Biochemist: The target is a cyclase from the PVC group of bacteria, possibly a single domain of it: MPHLLVHHKVKDFPTWKAGYDDHKHARDAAGLKELHLLQGAEDPNDVVLLFAAEDLGKMREFLGSDDLKDTMARLGVVPPPLLVELA

The starting binder is a nanobody, numbered sequentially along its chain: QVQLQESGGGLVQAGGSLKLSCTASGLKFSGFNIGWFRQIARKKREFVASISWFDDSTNYLDSVKGRFIISRDDAKNTLYLQMNSLKPEDTAVYYCAAQPPWIPEFSPEGADYWGQGTQVTVSS

Backbone model:
């Protein structure tokens, strides 16, 4: 099953987490299941996510969407986000 | 089906300028890392310039910084390369490329879509 690794810093984790949770419907529609949400040991604003990806086509459409790009910017993701498609 | 189409190449004197264009059909450039590579005969394709999918930040090969300007027009789904102060060593075939955001490094190996190339020749 394919997986997606996401690594990025955020300006403020509590603010980001609230908006991340509010955006779950978009991830569900993209077939992404959160397996891990981790914070950096030395920086709680350093965020690592691992998802199971049920549908590569839906995931790829979501990753290139304006909705995700605009949401990450609005929630204070510090550029650049790292996105890695895994087997 | 996805197609990238370059234009604007040609012959120019050293010190001159050219502007390259690349128009896409079948994909939206705004969702991709996009940019330019160039190739001199029998050599590897060399990175020239890119625009990030996420925040439109740009990156340039050191030897072209300050002379080349990458830009895009999302309404026309078109990528540009303004090339100024051209030198004979800039002579190459220039390729437009698009790479998915889930490939970490903008590279010839990571780019999924390519144009046919346009020749730029800079005479001394």
């Amino acid at each position: 099953m394919p997986h997606l690794l996401v690594h990025h810093k955020v300006k403020d984790f509590p603010t980001w987490k609230a908006g991340y949770d509010d955006h779950k419907h978009a991830r569900d529609a993209a077939g992404l299941k959160e397996l891990h949400l981790l914070q950096g040991a030395e920086d709680p604003n350093d965020v690592v996510l691992l998802f199971a990806a049920e549908d590569l086509g839906k995931m790829r459409e979501f990753l290139g969407s304006d909705d995700l790009k605009d949401t990450m910017a609005r929630l204070g993701v510090v550029p650049p986000p790292l996105l890695v498609e895994l087997a | 089906q996805v197609q990238l189409q370059e234009s604007g190449g040609g012959l120019v004197q050293a010190g001159g300028s050219l502007k390259l264009s690349c128009t896409a059909s079948g994909l939206k450039f705004s969702g991709f890392n996009i940019g330019w590579f160039r190739q001199i005969a029998r050599k590897k394709r060399e990175f020239v310039a890119s625009i990030s999918w996420f925040d439109d930040s740009t990156n340039y090969l050191d030897s072209v910084k300050g002379r080349f300007i990458i830009s895009r027009d999302d309404a026309k789904n078109t990528l540009y390369l303004q090339m100024n102060s051209l030198k004979p060593e800039d002579t190459a075939v220039y390729y437009c490329a698009a790479q998915p955001p889930w490939i970490p490094e903008f590279s010839p190996e990571g780019a999924d879509y390519w144009g046919q190339g346009t020749q730029v020749t800079v005479s001394s």

How does it sit?

Structural biologist: In CDR1, the S30 backbone hydrogen-bonds to target K69. In CDR2, W53 does likewise and rests against target P81 and L83, while F54 covers target M72, P79 and P81. In CDR3, W102 lies against target R60, L63, L83 and E85 and hydrogen-bonds to E85. The binder's framework R72 is near the like charge of target K69. All structures and binding effects here are computed predictions rather than measurements.

Biochemist: The first substitution is P104G in CDR3, where proline only grazes target L82 and V84. Is the mutant better, worse or the same?

Structural biologist: Better, by prediction, so it becomes the baseline. G104 makes a backbone-to-backbone hydrogen bond with target L83, and W102 exchanges its earlier bond to target E85 for one between backbones. Glycine has the amide hydrogen that proline lacks, and its flexibility probably helps the loop pair with the target strand.

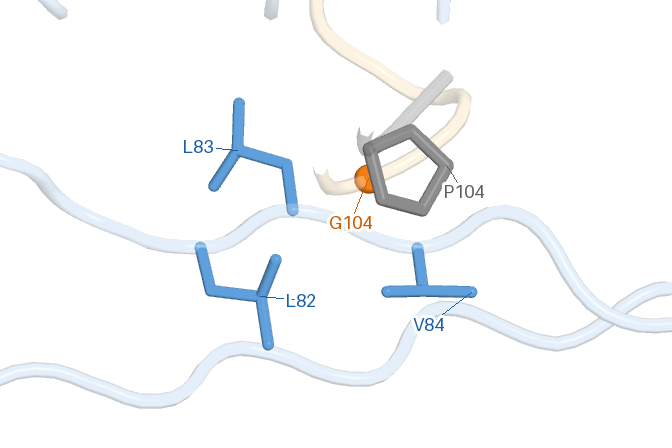
P104G beside target L82, L83 and V84, with the old side chain gray, the new one orange and target residues blue. Dashes in these pictures mark polar contacts in a single prediction; the text counts only contacts that most of the models share.

Biochemist: Binder F54 covers target M72, P79 and P81. Does F54Y weaken the interaction?

Structural biologist: Yes, the predicted interaction is far weaker, and no reliable pose emerges. The added hydroxyl may be hard to accommodate on this nonpolar patch.

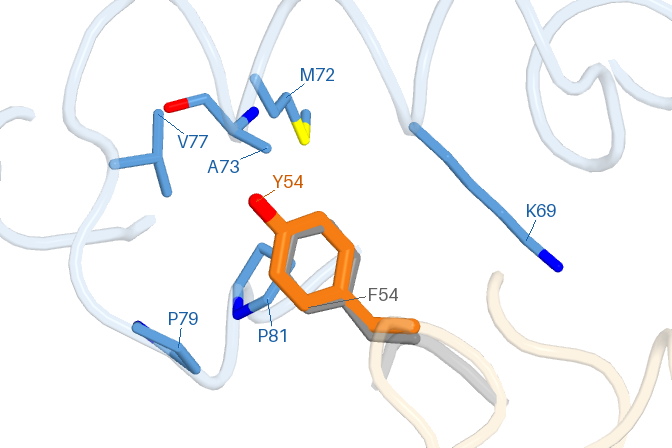
F54Y with target K69, M72, A73, V77, P79 and P81.

Biochemist: Characterise the outcome of F54W, on that same methionine and proline patch.

Structural biologist: Predicted binding is severely impaired, and the binder's placement is uncertain. Tryptophan is still aromatic, so its larger, differently shaped ring system may be the difficulty.

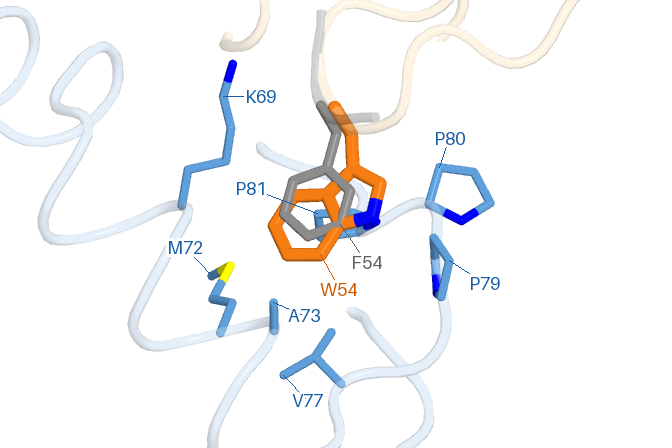
F54W near target M72, P79, P80 and P81.

Biochemist: Binder G104 pairs with the backbone of target L83. How does G104D bind compared with the baseline?

Structural biologist: Much more weakly in the prediction, with no dependable pose. Aspartate would bring charge beside hydrophobic residues and restrict the backbone, and either could disturb the pairing.

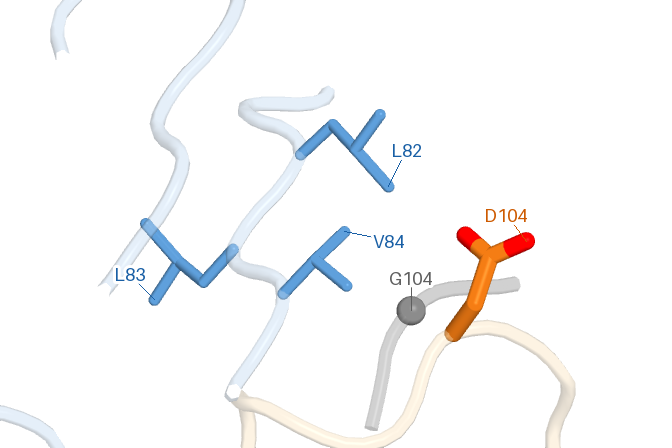
G104D beside target L82, L83 and V84.

Biochemist: P101, also in CDR3, just brushes target L83. Is P101G better, worse or the same?

Structural biologist: Far worse, as modelled, and the complex has no convincing arrangement. So light a contact hardly explains that. Perhaps glycine leaves the loop too mobile next to W102.

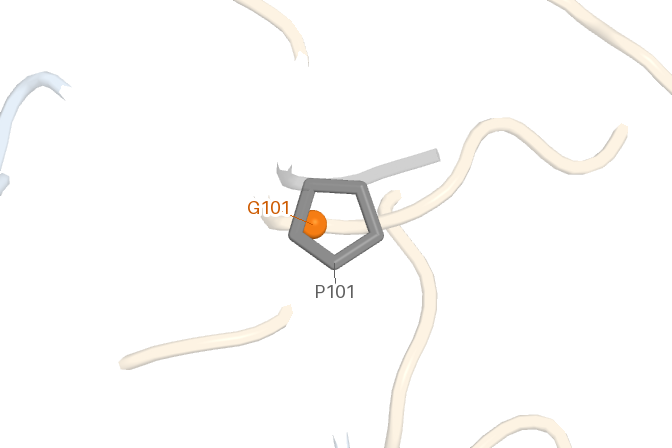
P101G, with no target residue near enough to be drawn.

Biochemist: Binder W102 lies against target R60, L63 and E85 and pairs with the E85 backbone. Does W102L weaken the interaction?

Structural biologist: Yes, it is expected to weaken greatly, and no trustworthy pose remains. Leucine is hydrophobic but probably too small to span the surface the indole covers.

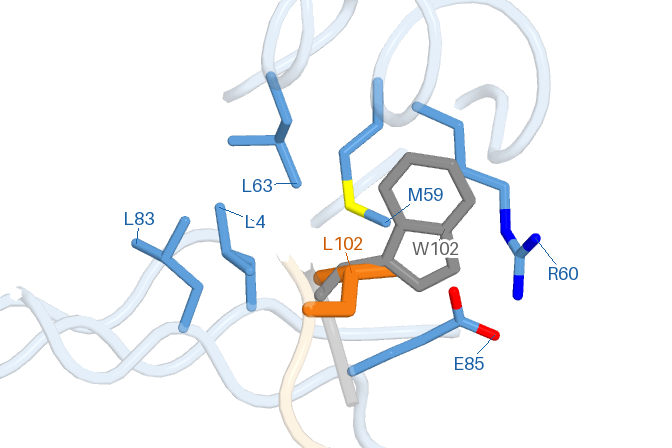
W102L among target L4, M59, R60, L63, L83 and E85.

Biochemist: Characterise G104H, which again replaces the glycine bonded to target L83.

Structural biologist: Predicted binding is impaired, though less severely than with aspartate. The pose is uncertain, so I can only suggest that a side chain hinders the close approach of the backbones.

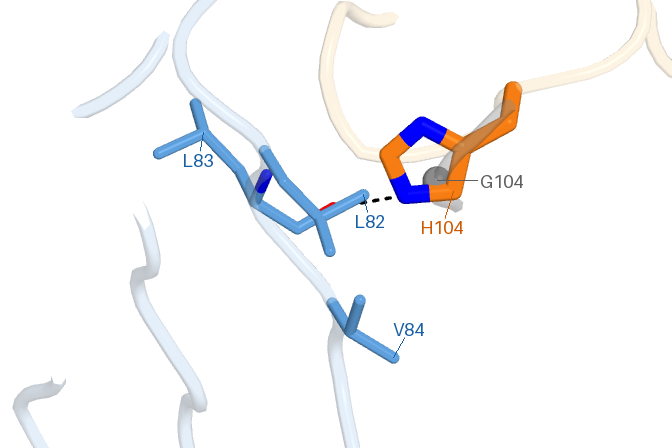
G104H alongside target L82, L83 and V84.

Biochemist: W102F puts another aromatic in place of the indole against target R60, L63 and E85. How does it compare with the baseline?

Structural biologist: It is predicted to bind far more weakly, without a settled pose. Aromatic character alone seems insufficient. The indole's breadth or its polar nitrogen may matter.

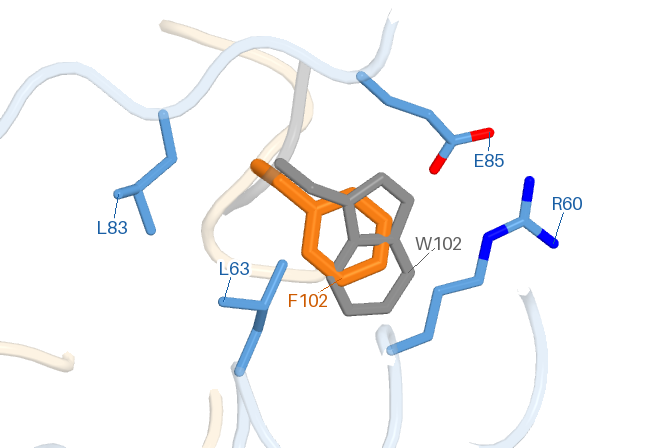
W102F with target R60, L63, L83 and E85.

Biochemist: P101M replaces the proline that brushes target L83. Better, worse or the same?

Structural biologist: Worse, by prediction, even though methionine reaches target L63, G64 and L83. The added contacts don't account for the loss. A long, flexible side chain may support the loop less well than proline does.

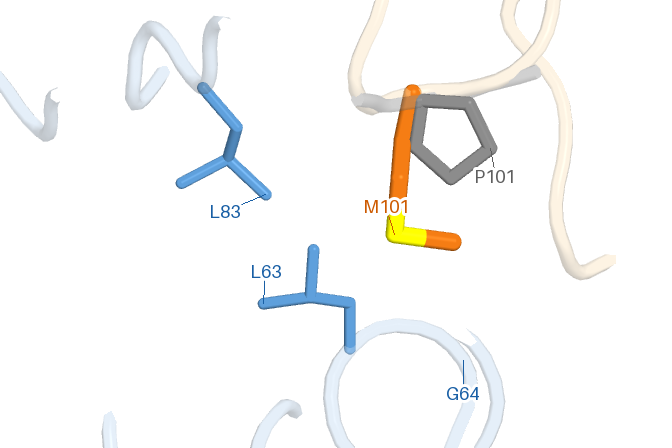
P101M near target L63, G64 and L83.

Biochemist: Does P101I, replacing the same lightly touching proline, weaken the interaction?

Structural biologist: No, the modelled interaction tightens, and this mutant becomes the baseline, keeping G104. I101 nestles against target L63 and L83. In CDR2, F54 takes over the contact with target L83 from W53 and leaves target P79. Isoleucine is compact and branched next to the backbone, so it plausibly adds hydrophobic contact while keeping the loop restrained.

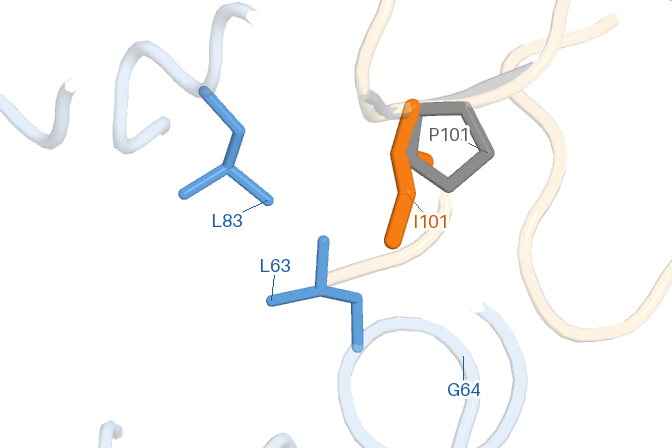
P101I near target L63, G64 and L83.

Biochemist: With I101 against target L63 and L83, characterise I101W.

Structural biologist: Computed binding is badly impaired. W101 hydrogen-bonds to the backbone of target L63 and touches target P81 and L83, but its neighbours rearrange. W102 gains target L83 while losing its backbone bond to target E85. F54 shifts from target L83 to P79, which binder D55 stops touching, and S30 gains a hydrogen bond to target D66. I infer that the extra bulk displaces a better arrangement.

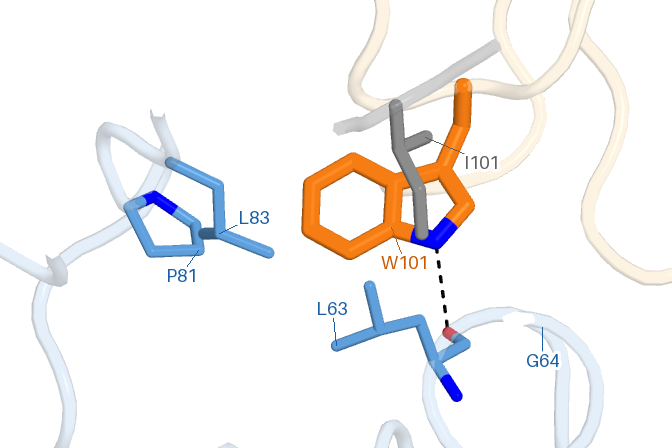
I101W with target L63, G64, P81 and L83.

Biochemist: W102 still rests on target R60, L63 and E85, with its backbone bond to E85. How does W102V compare with the baseline?

Structural biologist: It is expected to bind much more weakly, and cannot be placed reliably. Valine probably leaves most of the indole's footprint uncovered.

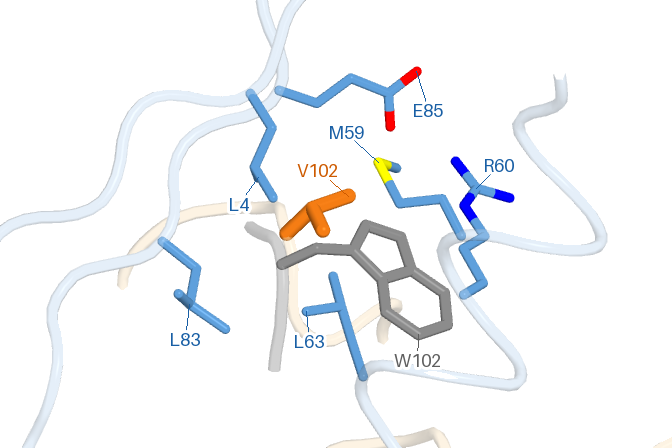
W102V among target L4, M59, R60, L63, L83 and E85.

Biochemist: W102E puts an acid where the indole meets target R60, L63 and E85. Better, worse or the same?

Structural biologist: Far worse in the prediction, again with no credible pose. Glutamate could in principle pair with target R60, but it gives up the broad ring surface and brings a like charge near target E85.

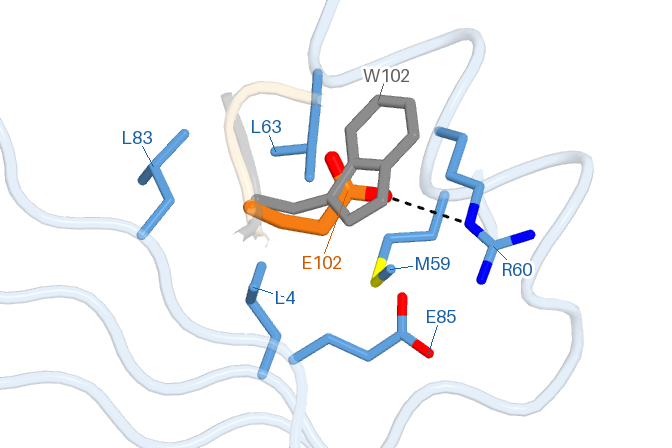
W102E among target L4, M59, R60, L63, L83 and E85.

Biochemist: In the present baseline, F54 contacts target K69, M72, P81 and L83. Does F54Y weaken the interaction in this setting?

Structural biologist: Yes, it is predicted to weaken, though less drastically than before. Y54 keeps target K69, M72 and P81, trades L83 for P79, and hydrogen-bonds to the backbone of target A73. That bond apparently doesn't repay the cost of burying a hydroxyl or shifting the ring.

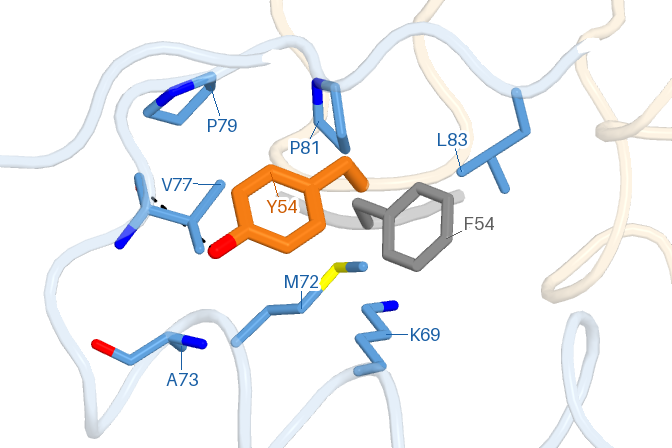
F54Y with target K69, M72, A73, V77, P79, P81 and L83.

Biochemist: Characterise G104N, at the glycine paired with the target L83 backbone.

Structural biologist: Modelled binding is greatly impaired. N104 touches target L82, but the bond to L83 disappears, and W102 loses both target L63 and its backbone bond to target E85. With proline, aspartate and histidine also faring worse than glycine, this suggests that the strand pairing leaves little room for a side chain.

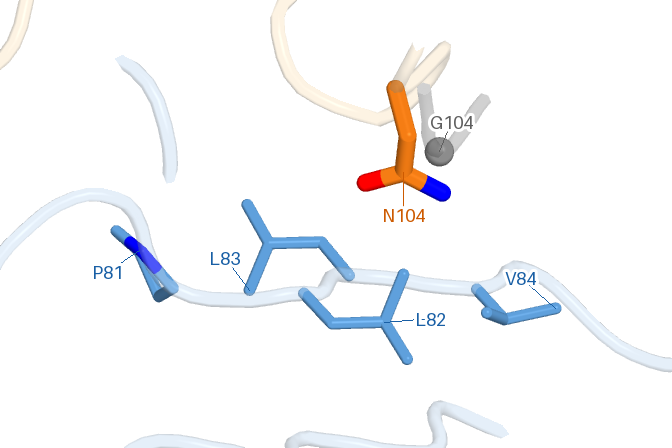
G104N beside target P81, L82, L83 and V84.

Biochemist: S30 in CDR1 has no persistent target contact in this baseline. How does S30I compare?

Structural biologist: It is predicted to bind about as the baseline does, so serine stays. I30 only skims target G64, probably too peripheral a contact to matter.

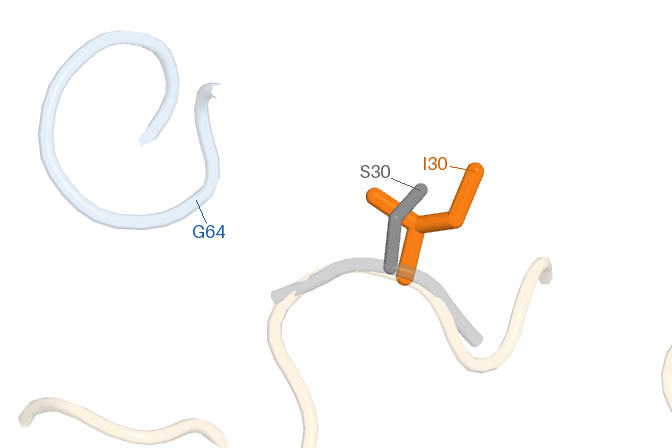
S30I near target G64.

Biochemist: Binder W53 leans on target K69 and hydrogen-bonds to it through its own backbone. Is W53I better, worse or the same?

Structural biologist: Far worse, as computed. The backbone bond survives, but neither I53 nor F54 lies against target K69, and the binder's R72 comes near that lysine's positive charge. The broad ring probably covers the lysine's hydrocarbon stem and helps position CDR2 in a way isoleucine cannot.

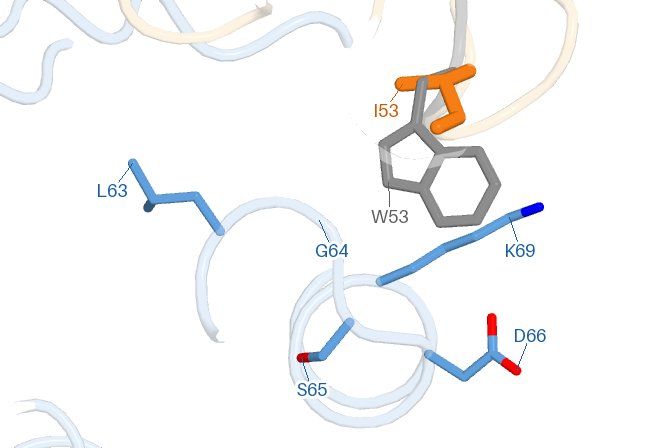
W53I with target L63, G64, S65, D66 and K69.

Biochemist: D55 in CDR2 rests against target P79. Does D55F weaken the interaction?

Structural biologist: No, the predicted interaction tightens greatly, and this mutant becomes the baseline. F55 spreads over target M72, A73, V77, P79 and P81. W53 gains a hydrogen bond to the backbone of target L63, and binder D56 forms a salt bridge with target K69, while I101 loses target L83. Replacing a carboxylate with a nonpolar ring likely suits this hydrophobic patch, and the new polar bonds may contribute too.

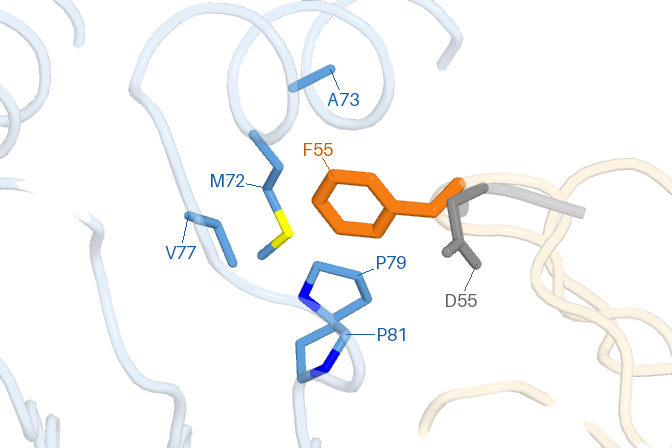
D55F against target M72, A73, V77, P79 and P81.

Biochemist: Which design is best overall?

Structural biologist: The one carrying D55F, P101I and P104G. It is predicted to bind far better than the start, and its interface is modelled with confidence. Its sequence is: QVQLQESGGGLVQAGGSLKLSCTASGLKFSGFNIGWFRQIARKKREFVASISWFFDSTNYLDSVKGRFIISRDDAKNTLYLQMNSLKPEDTAVYYCAAQPIWIGEFSPEGADYWGQGTQVTVSS

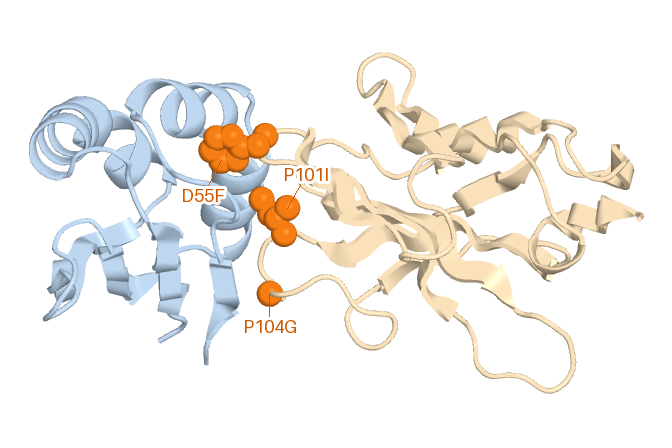
The whole final complex, with the target pale blue, the binder pale orange and the side chains that differ from the start as orange spheres.

Biochemist: What does this target want from a binder?

Structural biologist: The predictions favor aromatic coverage from CDR2 and backbone pairing from CDR3. In CDR2, that means tryptophan at 53 against target G64 and K69, and phenylalanines at 54 and 55 over the hydrophobic surface around target M72 and P81. D56 complements target K69, although no substitution tests it alone.

In CDR3, they favor a compact, branched hydrophobe at 101, isoleucine against target L63. They also favor tryptophan at 102 across target R60, L63 and E85, and glycine at 104, so that the loop can pair with the backbone at target L83 and E85.

They disfavor smaller replacements for either tryptophan, tyrosine or tryptophan at 54, leaving an acid at 55, very flexible or bulky residues at 101, and every side chain tried at 104. An added contact or hydrogen bond is not enough in these models, especially when it costs the backbone pairing.